Student: A glutamate on one of the target's helices lies within reach of both a tyrosine and an arginine from the nanobody. I'd like to understand the site around it. The target is large ribosomal subunit protein uL29 from Acidobacteriota.

Target sequence: MKRKEQLEQLREMDLEELQEQADALKESLFRLKFRKSLGVGEVVNDIRREKKTLARVYTVIRQLKRESVAAEKSENAQVS

Starting nanobody: QVQLVESGGGLVQAGGSLRLSCAVSGRTLSITNMGWFRQAPGKEREFVAGIRWSDGSTYVADSAKGRFTISRDNAKNSVYLQMDSLKPEDTALYYCAAIRYISDRINLDEGDYGYWGQGTQVTVSS

The predicted pose of the binder on its target:
Amino acid sequence: MKRKEQLEQLREMDLEELQEQADALKESLFRLKFRKSLGVGEVVNDIRREKKTLARVYTVIRQLKRESVAAEKSENAQVS
Amino acid sequence: QVQLVESGGGLVQAGGSLRLSCAVSGRTLSITNMGWFRQAPGKEREFVAGIRWSDGSTYVADSAKGRFTISRDNAKNSVYLQMDSLKPEDTALYYCAAIRYISDRINLDEGDYGYWGQGTQVTVSS
């Protein structure tokens, strides 16, 4: 899956979904690193790709949190 | 949430065929891989076949190679397991499963599958 397509999918998720993505990716990386210690084939490439995906998840989480703060400030201003 | 509903199980004679279906519904944003698992009485659940959603790439366990084929229908949000040349040893409860995070992998661990159906029974008589 291309980098851009992953970001598009992640941006459609809410914060709870994104945290689940991050948690699942961390668990997957743990299992891959264990397999690496056993000498299993294409694990190195999978580890690299999943580290990049996890970084993208955190980027989107940060963006979503900034948007939530901005929306909260705008909403409060309208009430006042 | 994601819901998976299996169908197509039943009783069949050895050498026969069955086609299992798995209908996917709900919030499918992270569903990039799906697979079939099976569990015979007294045995551990084992991987049967998996499919990557984006390009249709498949991976089939050695025990099913040449006999089982996994496929998808994106329009129906469905995954299929075509089982040919069935043997009594294929008797098991068959589960559909979906990955719980975005991935380009095909050969996934059982722990990577976070959504599971209730299972459909396949019984192969000799």

Tutor: That glutamate is E50, with residues numbered sequentially along each chain, not by an antibody scheme. Structures and binding changes here are all computed, not measured, and reflect how a model rates each variant's interface. Every change is in the binder, and each variant is compared with the parent, the best design so far.

Student: What does S103P do in CDR3?

Tutor: The calculation strongly disfavors it. The serine only grazes target E50, yet with proline no reliable complex emerges. Proline restricts the backbone and removes its amide hydrogen, so the loop may lose the shape it needs.

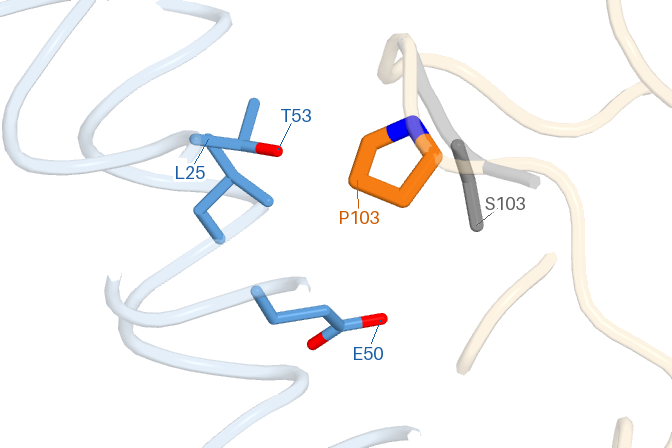
S103P near target L25, E50 and T53, with the old side chain gray, the new one orange and target residues blue. The close-ups each come from a single predicted structure, whose polar contacts are dashed; the description keeps to bonds found in a majority of the models.

Student: And Y101R, in the same loop?

Tutor: Predicted binding is weaker. The tyrosine lies against target A24, L25 and S28 and hydrogen-bonds to S28 and E50. Arginine forms a salt bridge with E50 but brings positive charge close to target R31, and binder R100 loses its salt bridge to target E27. A ring probably suits this partly nonpolar patch better.

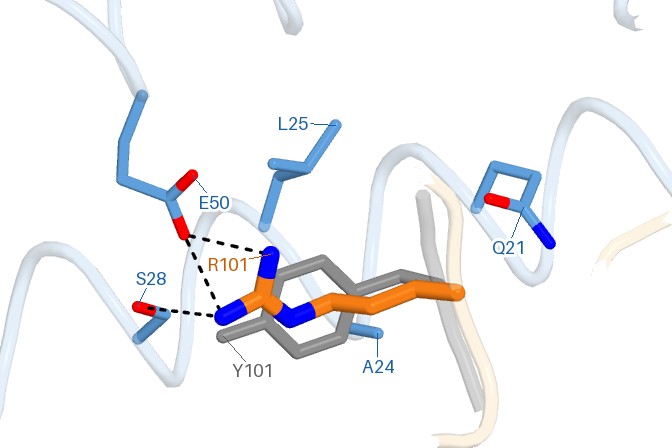
Y101R with target A24, L25, S28 and E50.

Student: How about R100H?

Tutor: It is predicted to be tolerated, with no real gain, so the parent stays. Histidine keeps the backbone hydrogen bond to target Q21 and the contact with A24 but gives up the salt bridge to E27. That charge pair seems dispensable here.

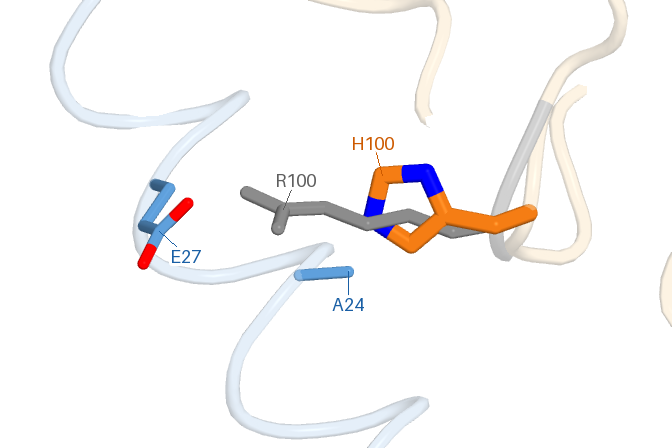
R100H beside target A24 and E27.

Student: What about R27D+L29G+R100S+I102L, spanning CDR1 and CDR3?

Tutor: Predicted binding is far weaker, with no dependable pose. In the parent, binder R27 pairs with target E17, binder L29 rests on target E12 and M13, and binder I102 nestles among target M1, Q6, Q9, L10 and M13. Charge reversal or lost packing could hurt, but no single change can be blamed.

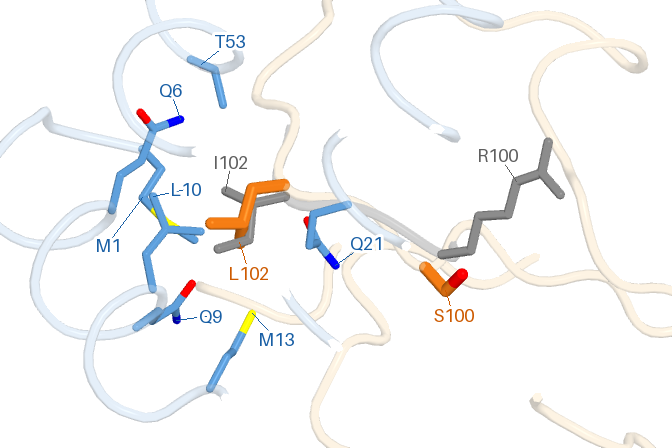
I102L and R100S with target residues including Q6, L10, M13 and Q21.

Student: How does R105N+D109N+G111D fare in CDR3?

Tutor: The calculation favors it, and it becomes the parent. Binder R105 forms salt bridges with target D46 and E50 but sits near the positive R35. Asparagine instead hydrogen-bonds to R49, E50 and the backbone of D46. Binder N109 trades salt bridges with target R31 and R35 for packing on R35, while D111 hardly reaches the target. A neutral amide may suit a surface of mixed charge, though the three changes share the credit.

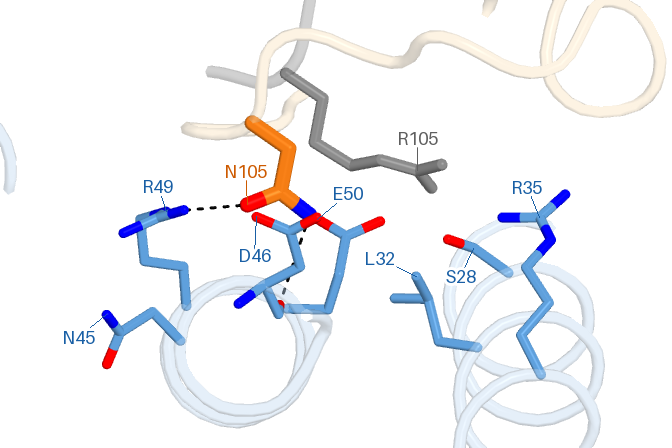
R105N with target R35, D46, R49 and E50.

Student: What happens with D104H, also in CDR3?

Tutor: It is predicted to be highly damaging. The aspartate hydrogen-bonds to target Q6 and lies against R49. Histidine keeps touching R49 and reaches M1, but the Q6 bond goes, and binder S103 and N105 lose contacts with target E50. The larger ring may unsettle its neighbors.

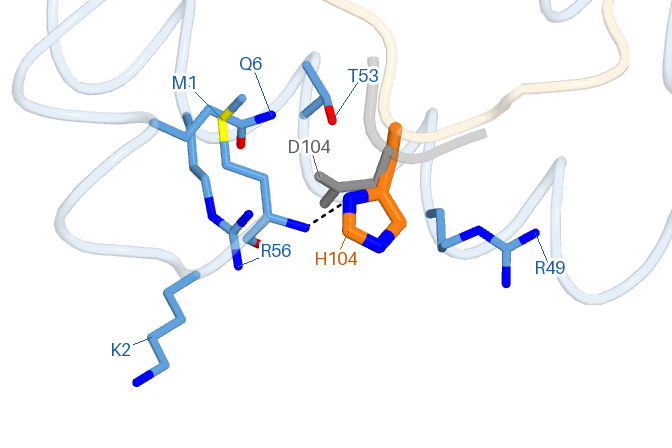
D104H with target M1, Q6 and R49.

Student: And W53Y, over in CDR2?

Tutor: Predicted binding is stronger, so this change is carried forward. Tryptophan has no lasting contact with the target, whereas tyrosine settles against M1. Binder Y101 also gains a hydrogen bond to target R31. The smaller ring may fit more easily near the start of the target chain.

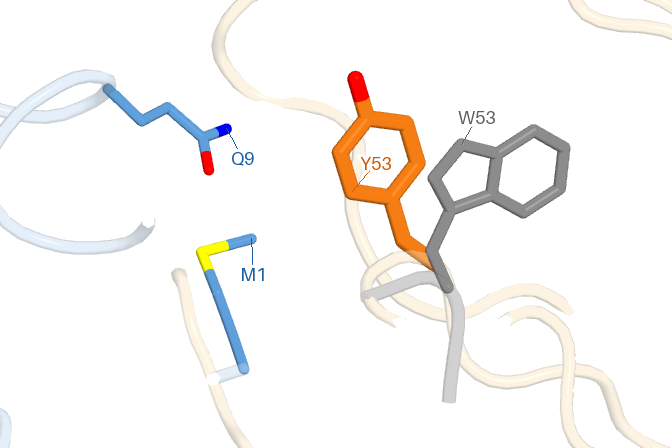
W53Y near target M1 and Q9.

Student: What does Y101F do?

Tutor: The calculation disfavors it. Phenylalanine still covers target A24, L25 and S28, but without a hydroxyl it loses the hydrogen bonds to S28 and R31. Binder R27, S103 and D104 lose polar contacts too. In this parent, the ring's packing apparently doesn't make up for those losses.

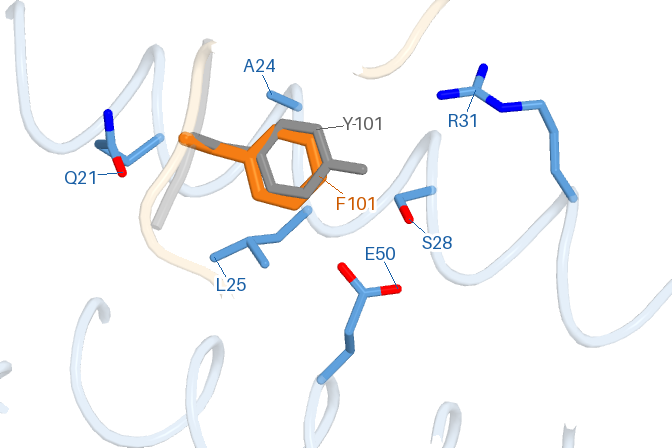
Y101F with target A24, L25, S28 and R31.

Student: And N105Y?

Tutor: Predicted binding is much weaker. Tyrosine still touches target D46 and hydrogen-bonds to E50, but the bonds to R49 and the D46 backbone disappear. A compact amide can donate and accept hydrogen bonds at close range, which a bulky ring probably cannot reproduce here.

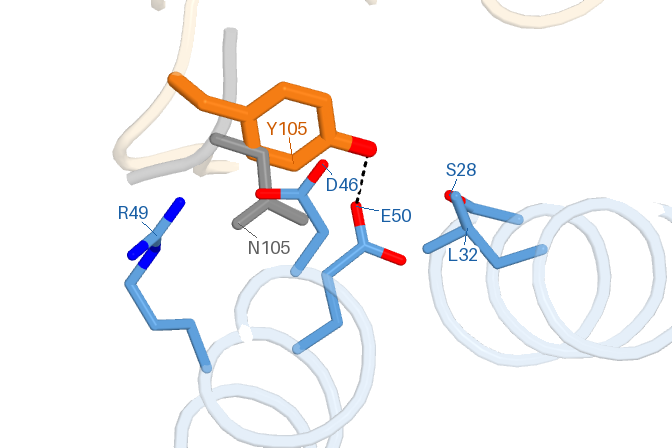
N105Y with target D46, R49 and E50.

Student: What about Y53T in the binder's CDR2?

Tutor: Predicted binding is essentially unchanged, and the parent keeps its tyrosine. Threonine gives up the contact with target M1, so that contact hardly explains the earlier gain. Being rid of tryptophan's bulk may be what matters.

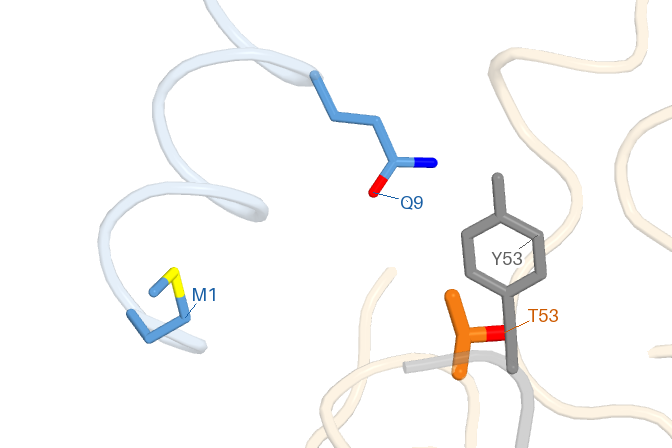
Binder Y53T near target M1 and Q9.

Student: How does L29M+R100Y+D104S do?

Tutor: It is heavily disfavored by the calculation, which finds no convincing complex. The changes affect binder L29's packing on target E12 and M13, R100's salt bridge to target E27, and D104's bonds to target Q6 and the M1 backbone. Histidine already shows that the salt bridge can be spared, but the cause remains unresolved.

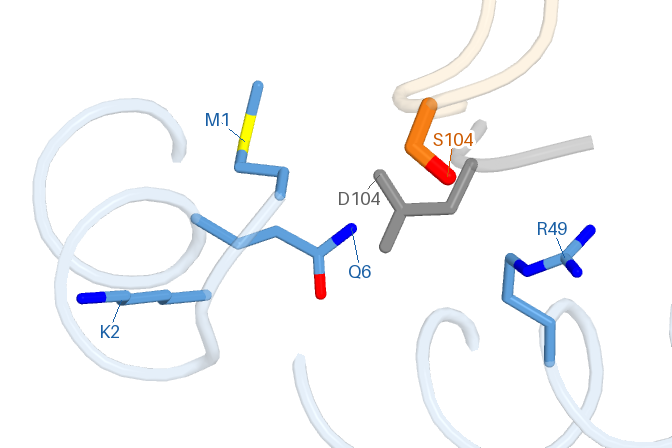
D104S with target M1, K2, Q6 and R49.

Student: And Y53W+N105Y+N109D+D111G?

Tutor: This combination is predicted to be very damaging. It amounts to the starting nanobody with tyrosine at 105. That ring reaches target S28 and L32 but lacks asparagine's hydrogen bonds to D46, R49 and E50, while binder W53 leaves target M1. This agrees with N105Y alone, although the reversions may contribute.

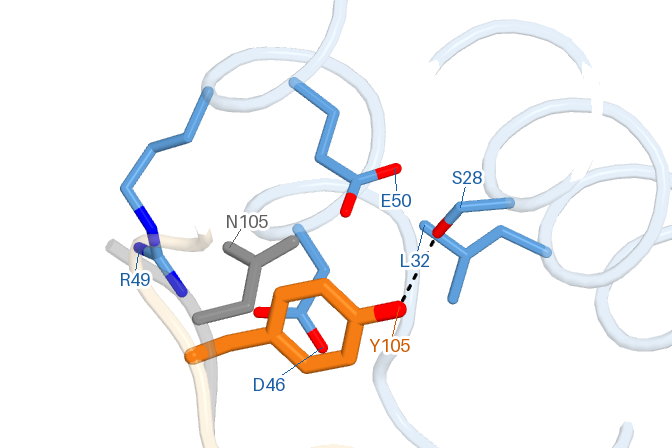
N105Y with target S28, L32, D46, R49 and E50.

Student: What about S30L+S54I+D112T, one in each CDR?

Tutor: Predicted binding is far weaker, and the nanobody shifts on the target. Binder L30 finds target M13, but I54 loses serine's bond to the target's M1 backbone. Binder T112 lies against target L32 and D46, giving up aspartate's salt bridges to R31 and R35. The new packing seems a poor exchange for those polar contacts, though their separate effects are unknown.

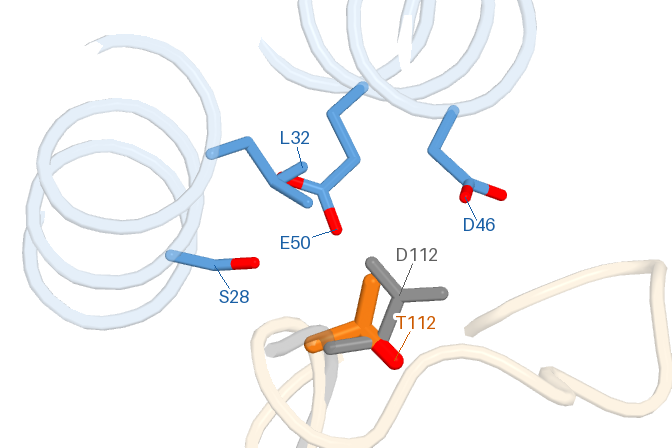
D112T with target S28, L32, D46 and E50, the old binder laid onto the new pose.

Student: And L29I+S54N+S103A+D104G?

Tutor: The calculation strongly disfavors it and yields no trustworthy pose. Alanine and glycine cannot make the side-chain hydrogen bonds that binder S103 and D104 offer target E50 and Q6, and glycine may loosen the loop. The other changes also alter residues that touch the target, so the blame cannot be divided.

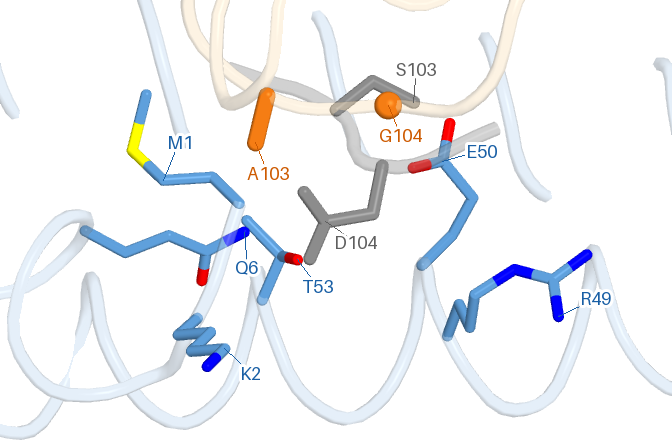
D104G and S103A with target Q6, R49 and E50, the variant laid onto the parent's pose.

Student: How about T32L+Y101I+D104G?

Tutor: Predicted binding is again much weaker, without a reliable complex. Binder T32 only brushes target Q9, but the other changes remove the ring lying on target A24, L25 and S28 and the aspartate bonded to Q6. Either loss is a plausible cause, and neither is isolated.

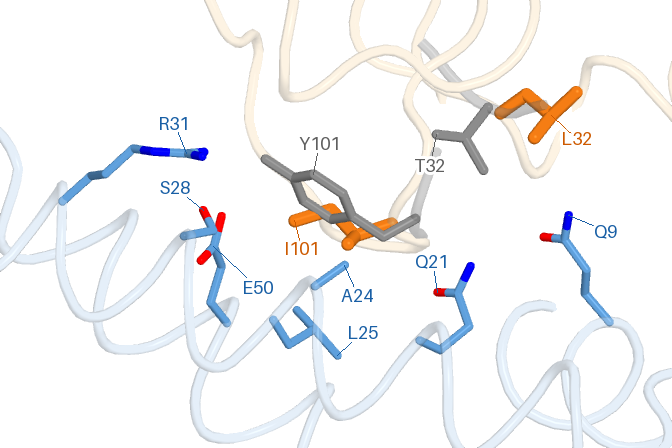
Y101I and T32L with target Q9, A24, L25 and S28.

Student: What comes of I31T+R52L+Y101F+D111G?

Tutor: It is predicted to be advantageous and becomes the parent. Binder F101 loses the hydroxyl's hydrogen bonds but packs against target A24, L25, S28 and E50, and binder Y53 gains a hydrogen bond to target Q9. Binder T31 and G111 scarcely touch the target, and position 52 has no steady contact before or after.

Since Y101F alone is disfavored, its context evidently matters. In that earlier variant, binder R52 comes close to target R49, so leucine might remove a repulsion. That is only an inference, and the contacts don't single out a cause.

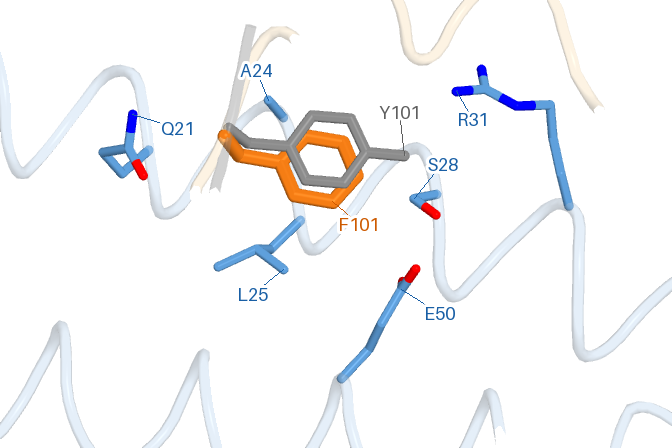
Y101F with target A24, L25, S28 and E50.

Student: What does F101I+I102N+G111D do?

Tutor: It is predicted to be severely damaging, and no credible pose remains. In the parent, binder I102 sits among target Q6, Q9, L10, M13 and T53. Asparagine puts a polar group into that partly nonpolar pocket just as the neighboring ring is removed. Those changes seem likelier causes than the peripheral G111D, but they aren't tested apart.

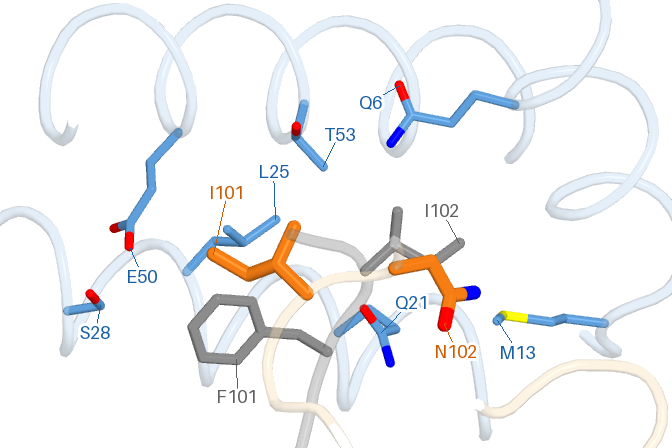
I102N and F101I with target M13, L25, S28 and T53.

Student: And F101L?

Tutor: Predicted binding is far weaker, with no dependable complex. Leucine is also hydrophobic, so that property alone seems insufficient. The surface formed by target A24, L25, S28 and E50 appears to prefer a broad, flat ring.

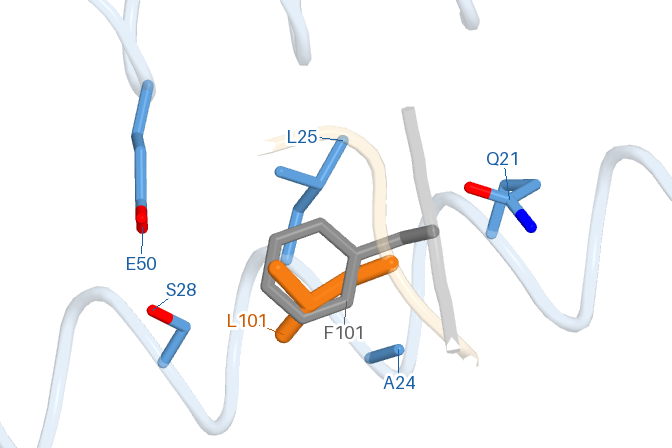
F101L with target A24, L25, S28 and E50.

Student: Which design is best overall?

Tutor: The one carrying I31T+R52L+W53Y+Y101F+R105N+D109N, with position 111 back at glycine. Its modelled interface is confident, and its predicted binding is far stronger than the starting nanobody's.

Final sequence: QVQLVESGGGLVQAGGSLRLSCAVSGRTLSTTNMGWFRQAPGKEREFVAGILYSDGSTYVADSAKGRFTISRDNAKNSVYLQMDSLKPEDTALYYCAAIRFISDNINLNEGDYGYWGQGTQVTVSS

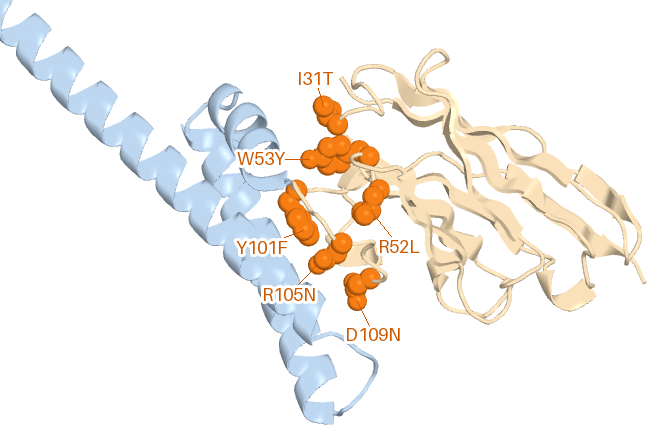
The final complex, with the target pale blue, the binder pale orange and side chains that differ from the start as orange spheres.

Student: So what does this target want from a binder?

Tutor: The predictions favor an interface carried mainly by CDR3. Binder position 101 wants an aromatic ring against target A24, L25 and S28, with tyrosine or phenylalanine depending on context. Isoleucine at 102 fills the pocket by target L10, M13 and T53, though it is never changed alone. Aspartate at 104 bonds to target Q6, and asparagine at 105 links target D46, R49 and E50. Binder N109 and D112 meet target R31, suggesting a place for polar or acidic side chains. There is more freedom at binder 100, where histidine serves, and at binder 53, where tyrosine or threonine does.

The predictions argue against arginine or leucine at 101, proline at 103, histidine at 104 and tyrosine at 105. Around target E50, they favor a well-fitted ring and compact hydrogen-bonding groups over simply supplying the opposite charge.